The binder covered a patch on a DNA-directed DNA polymerase from Actinomycetes, possibly a single domain of it. This surface combined aromatic and aliphatic side chains on strands with a short helical turn and charged loops. All structures and binding effects here were computed estimates that only experiments could confirm.

Target: MKWIGGDSGQPRRPAFFPVGHKAVLIDLNALYPQTPHHSGEYFPDGLQIRSVHLGVLTAWARSEWGEWYGKVTYTIVAKDRQEKVTHWVPGWALRPAETPPRPVKPPRAP

Starting binder, 90 residues: MDELDDAEFRDLEAEALELLRALRSGASADDPDDARYRFWRRFHSIAVMAELGMLSPSARRFYRRFRRLLRDHGFEFDLRRRDLRLRRRR

Each design was compared with the reference, the best binder up to that point. Mutations always belonged to the binder.

## Design 1

The bottom line on L4->I, M49->Q, R81->T and R82->L was poorer predicted binding. No reliable pose emerged. In the reference, L4 touched target W68, M49 lay against target W60 and W68, R81 grazed target R95, and R82 paired with target D27. Lost hydrophobic contact or charge pairing could have been responsible.

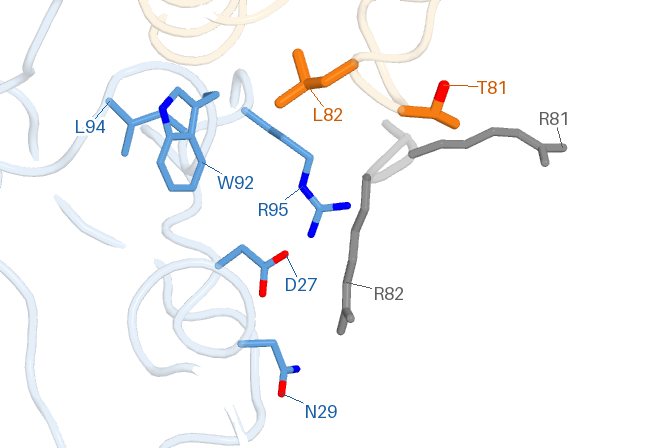
R82->L and R81->T near target D27 and R95, on the reference pose, with old side chains gray, new ones orange and target residues blue. The close-ups each come from a single predicted structure, whose polar contacts are dashed; the description keeps to bonds found in a majority of the models.

## Design 2

Against the reference, H44->F was predicted to be equivalent. Histidine, in the binder's second helix, had touched target W92 and hydrogen-bonded to the backbone of target L94. Phenylalanine kept neither contact, but new ones, including binder V48 against target L94, may have compensated.

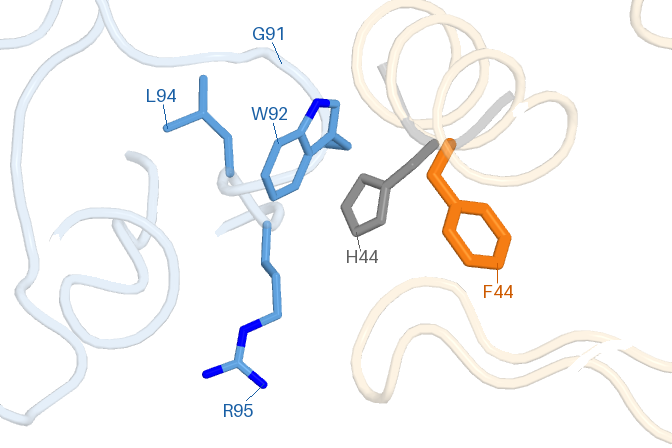
H44->F near target W92 and L94.

## Design 3

R81->Y was annotated as neutral for predicted affinity. This loop arginine had only brushed target R95, and tyrosine made no lasting contact. Binder M1 also left the target's aromatic residues at no evident cost.

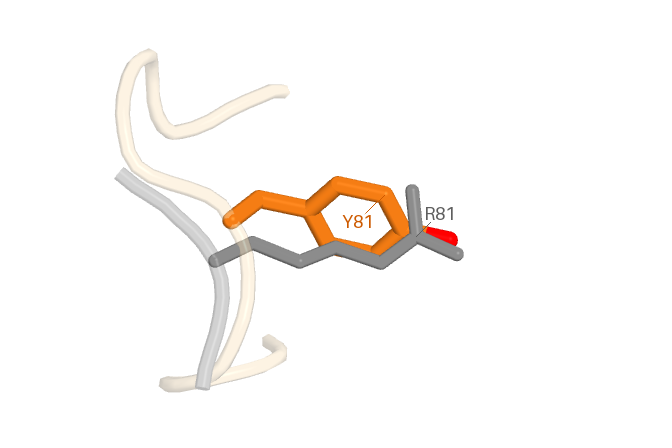
R81->Y, with no target residue close enough to be drawn.

## Design 4

Predicted binding by the E51->I variant trailed far behind the reference. Glutamate in the second helix had rested against target P96, and the variant could not be placed reliably. That contact alone did not explain the loss, though the charge may have mattered.

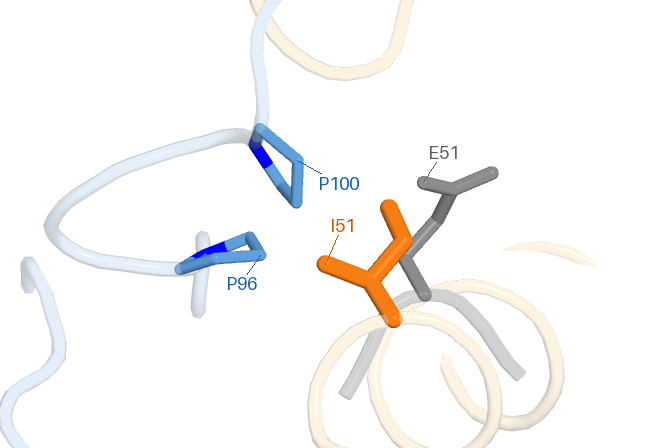
E51->I near target P96 and P100.

## Design 5

With S45->W in the sequence, expected affinity was lower. Serine in the second helix had nestled against target W68 and G91 and hydrogen-bonded to the backbone of target W92. The new pose was uncertain, but tryptophan was probably too bulky for this space.

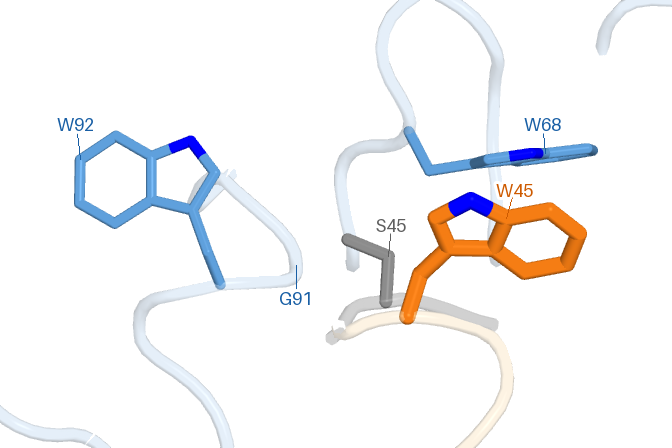
S45->W near target W68, G91 and W92, on the reference pose.

## Design 6

L4->I, H44->R, R80->K and R81->K left predicted binding essentially unaffected. I4 kept target W68 and added F17, while R44 touched target W92 and bonded to its backbone instead of L94's. K80 lost arginine's backbone bond to target R95 and salt bridge to target E98, and K81 made no stable contact. Gains and losses may have cancelled.

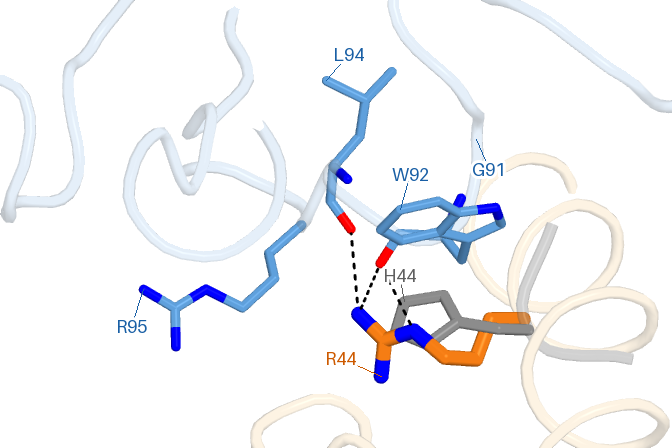
H44->R near target W92 and L94.

## Design 7

R80->H was computed to be on a par with the reference. Histidine gave up the salt bridge to target E98 but kept the hydrogen bond to target R95, which used the binder's backbone. The charge pair therefore seemed dispensable.

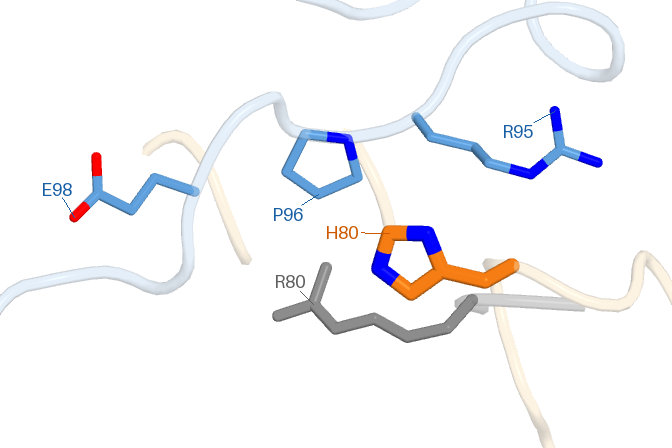
R80->H near target R95 and E98.

## Design 8

R41->E, E51->R, L52->D and L79->I were together predicted to be strongly affinity-reducing. The binding mode became uncertain. R41 had lain against target W92, and the other three against target P96. Two charge reversals and an acid at a hydrophobic contact were all plausible causes.

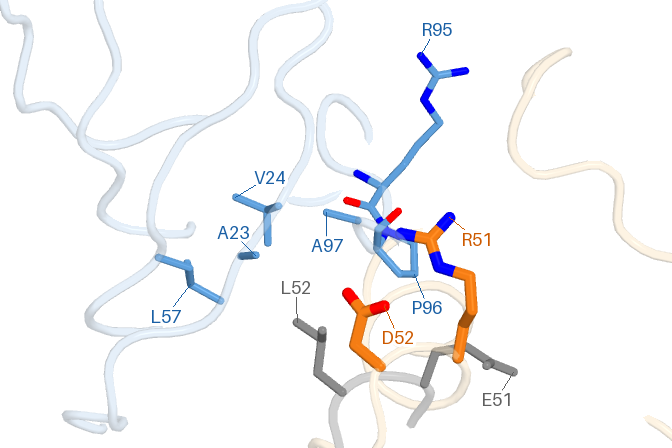
L52->D and E51->R near target V24 and P96, on the reference pose.

## Design 9

Modelled binding with E3->A, R41->L, H44->I and M49->I fell far short of the reference. E3 had only skimmed target F17, but R41 and H44 had met target W92, and M49 target W60 and W68. No dependable pose remained, perhaps because branched side chains fitted those rings badly.

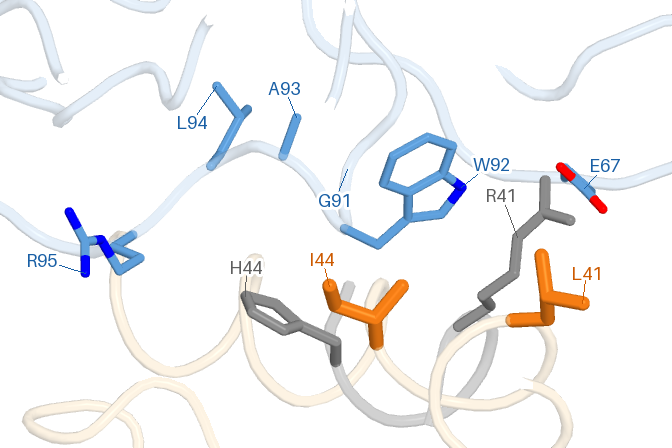
H44->I and R41->L near target W92, on the reference pose.

## Design 10

Once M54->V was in place, predicted affinity was higher, and this design became the reference. In the loop after the second helix, valine kept methionine's contacts with target V19 and K22 but not W60. Binder S45 now reached target W60, and binder E3 gained contacts with target R62 and W68. The shorter side chain may have let the helix settle differently.

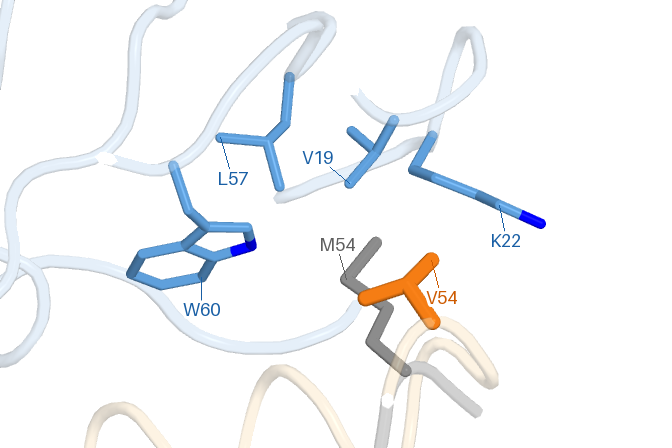
M54->V near target V19, K22 and W60.

## Design 11

For E3->F, H44->R, E51->L and R80->W, the prediction was much poorer binding. No trustworthy pose was found. E3 had touched target F17 and W68, with backbone bonds to target R13 and R62. H44 had engaged target W92 and L94, E51 target P96, and R80 target R95. Design 4 made the loss of E51 a suspect, without proving it responsible.

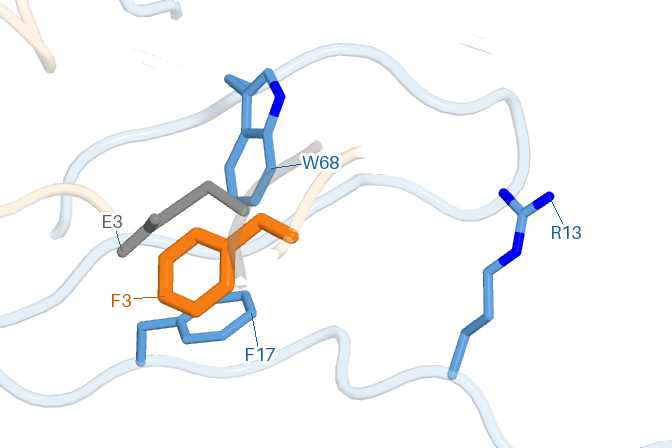
E3->F near target R13, F17 and W68.

## Design 12

E3->L, L4->V, R80->E and R82->M came out level with the reference in predicted binding. L3 lost glutamate's backbone bonds but lay against target F17, W60 and W68, while V4 lost already marginal contacts. E80 kept its backbone bond to target R95 despite the reversed charge. M82 traded a hydrogen bond to target W92 for contact with target L94 and R95.

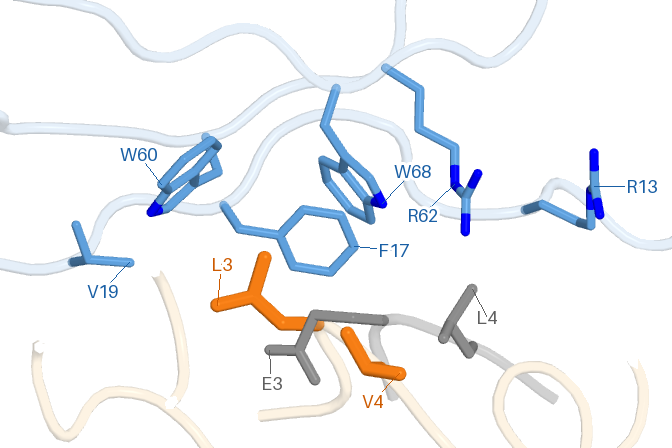
E3->L and L4->V near target F17, W60 and W68.

## Design 13

The set E8->Q, R41->A, S45->A and V48->A sharply reduced computed affinity. Its pose was unresolved. E8 had formed salt bridges with target R13 and R62, and R41 with target E67. S45 had touched target W60 and W68, and V48 target W60 and P96. Trimming three side chains on one helix probably removed too much contact surface.

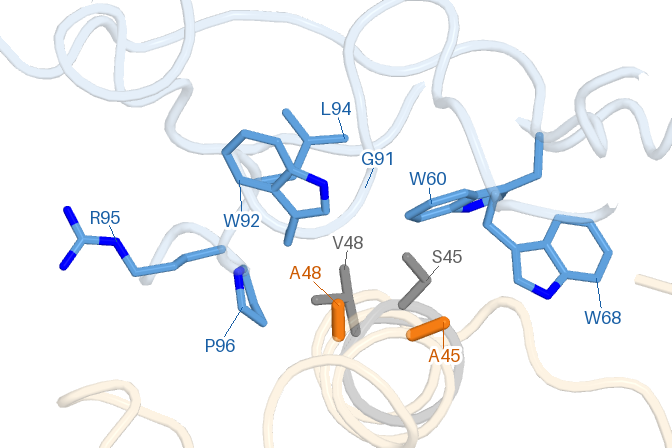
S45->A and V48->A near target W60, W68 and P96, on the reference pose.

## Design 14

Binding with D5->G, D31->E, M49->V and L52->Q was predicted to lag far behind the reference. No convincing placement emerged. D5 had paired with target R13, and D31 had no regular partner. M49 had covered target W60 and W68, and L52 target K22, V24 and P96, so a shorter or more polar side chain there may have weakened the hydrophobic centre.

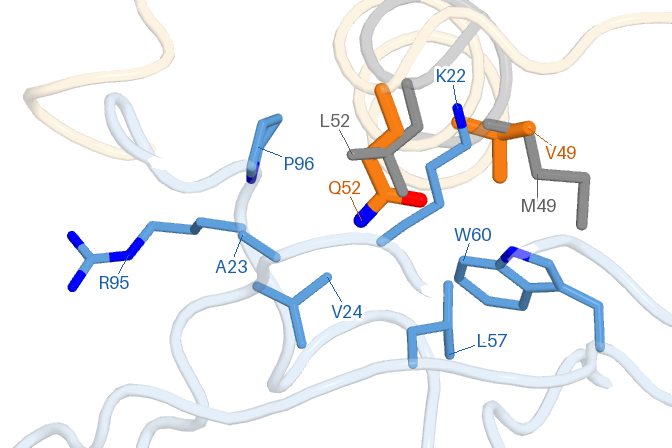
L52->Q and M49->V near target V24, W60 and P96, on the reference pose.

## Design 15

With E3->L, D5->G, E13->R and R82->W, expected affinity was about unchanged. L3 retained only target F17, G5 lost the salt bridge to target R13, and binder position 13 stayed out of contact. W82 leaned on target R95 instead of bonding to target W92. The tolerance of G5 here suggested that Design 14's loss arose elsewhere.

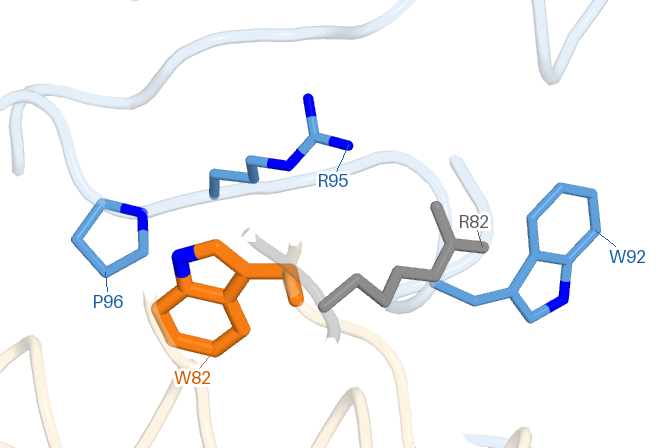
R82->W near target W92, R95 and P96.

## Design 16

The verdict on E3->A, E8->V, S58->A and R80->G was improved predicted binding, making this the reference. A3 kept only target F17, V8 lost both salt bridges, position 58 remained off the interface, and G80 kept the backbone bond to target R95. The pose shifted, bringing binder L4 onto target F17 and W68 and binder A7 onto target F17. Hydrophobic contact may have outweighed the lost charge pairs, though no single mutation could be credited.

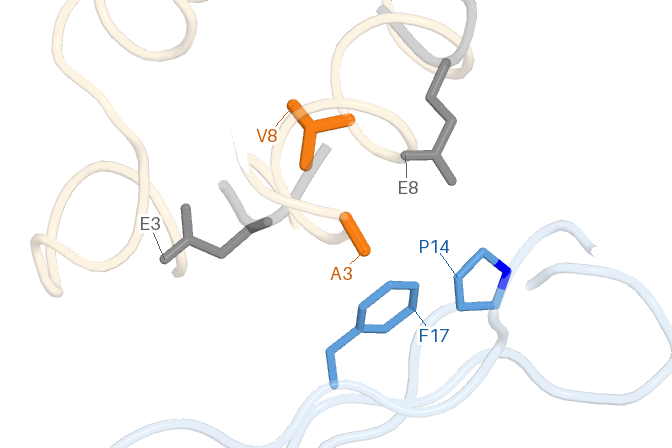
E3->A and E8->V near target P14 and F17.

## Design 17

Against the reference, A3->M, S45->P, V54->E and L79->I were predicted to be better, and all were kept. The pose shifted again. M3 extended from target F17 to W60 and W68, while P45 added target G91 and W92 to serine's contacts with W60 and W68. E54 kept target V19, lost K22 and hydrogen-bonded to target W60, and I79 stayed on target P96. Fuller coverage of the aromatic rings was a plausible explanation.

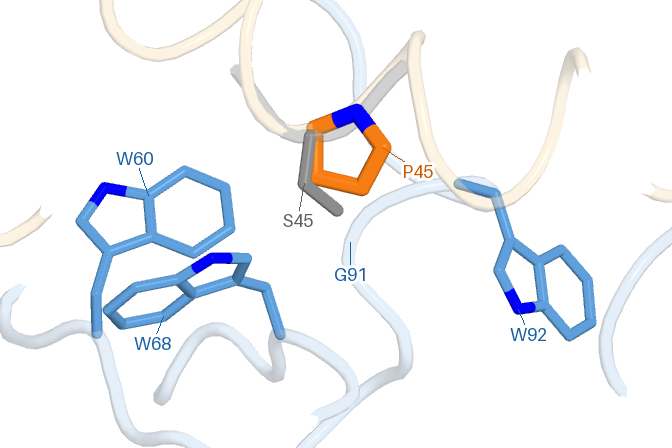
S45->P near target W60, W68, G91 and W92.

## What the predictions favored

Design 17 was best overall, with a confidently modelled interface and far better predicted binding than the start. It combined the mutations of Designs 10, 16 and 17.

Final binder: MDMLDDAVFRDLEAEALELLRALRSGASADDPDDARYRFWRRFHPIAVMAELGELSPAARRFYRRFRRLLRDHGFEFDIGRRDLRLRRRR

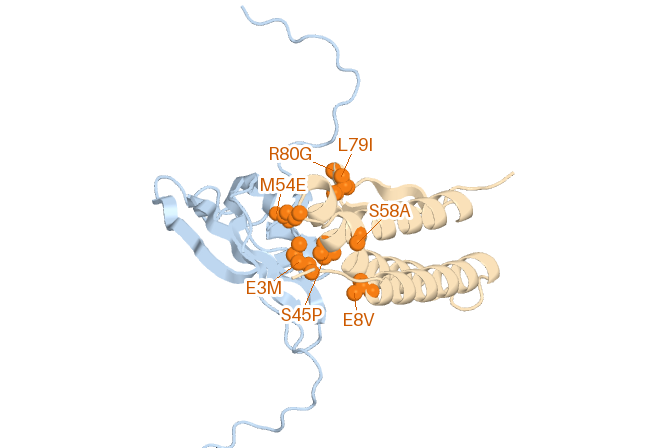
The final complex, with the target pale blue, the binder pale orange and side chains that differ from the start as orange spheres.

The predictions favored hydrophobic coverage of target F17, W60, W68, W92 and P96. The binder's second helix carried most of it, with a compact residue at 45, nonpolar V48, M49 and L52, glutamate at 51, and R41 and H44 beside target W92. Methionine at 3 reached the aromatic cluster, and position 54 accepted valine or a hydrogen-bonding glutamate. Binder positions 80 to 82 tolerated varied side chains, and peripheral salt bridges often appeared expendable.

The clearest mutations to avoid were S45->W and E51->I. Every design that replaced R41, V48, M49 or L52 also had poorer predicted binding, although those mutations were only tested alongside others.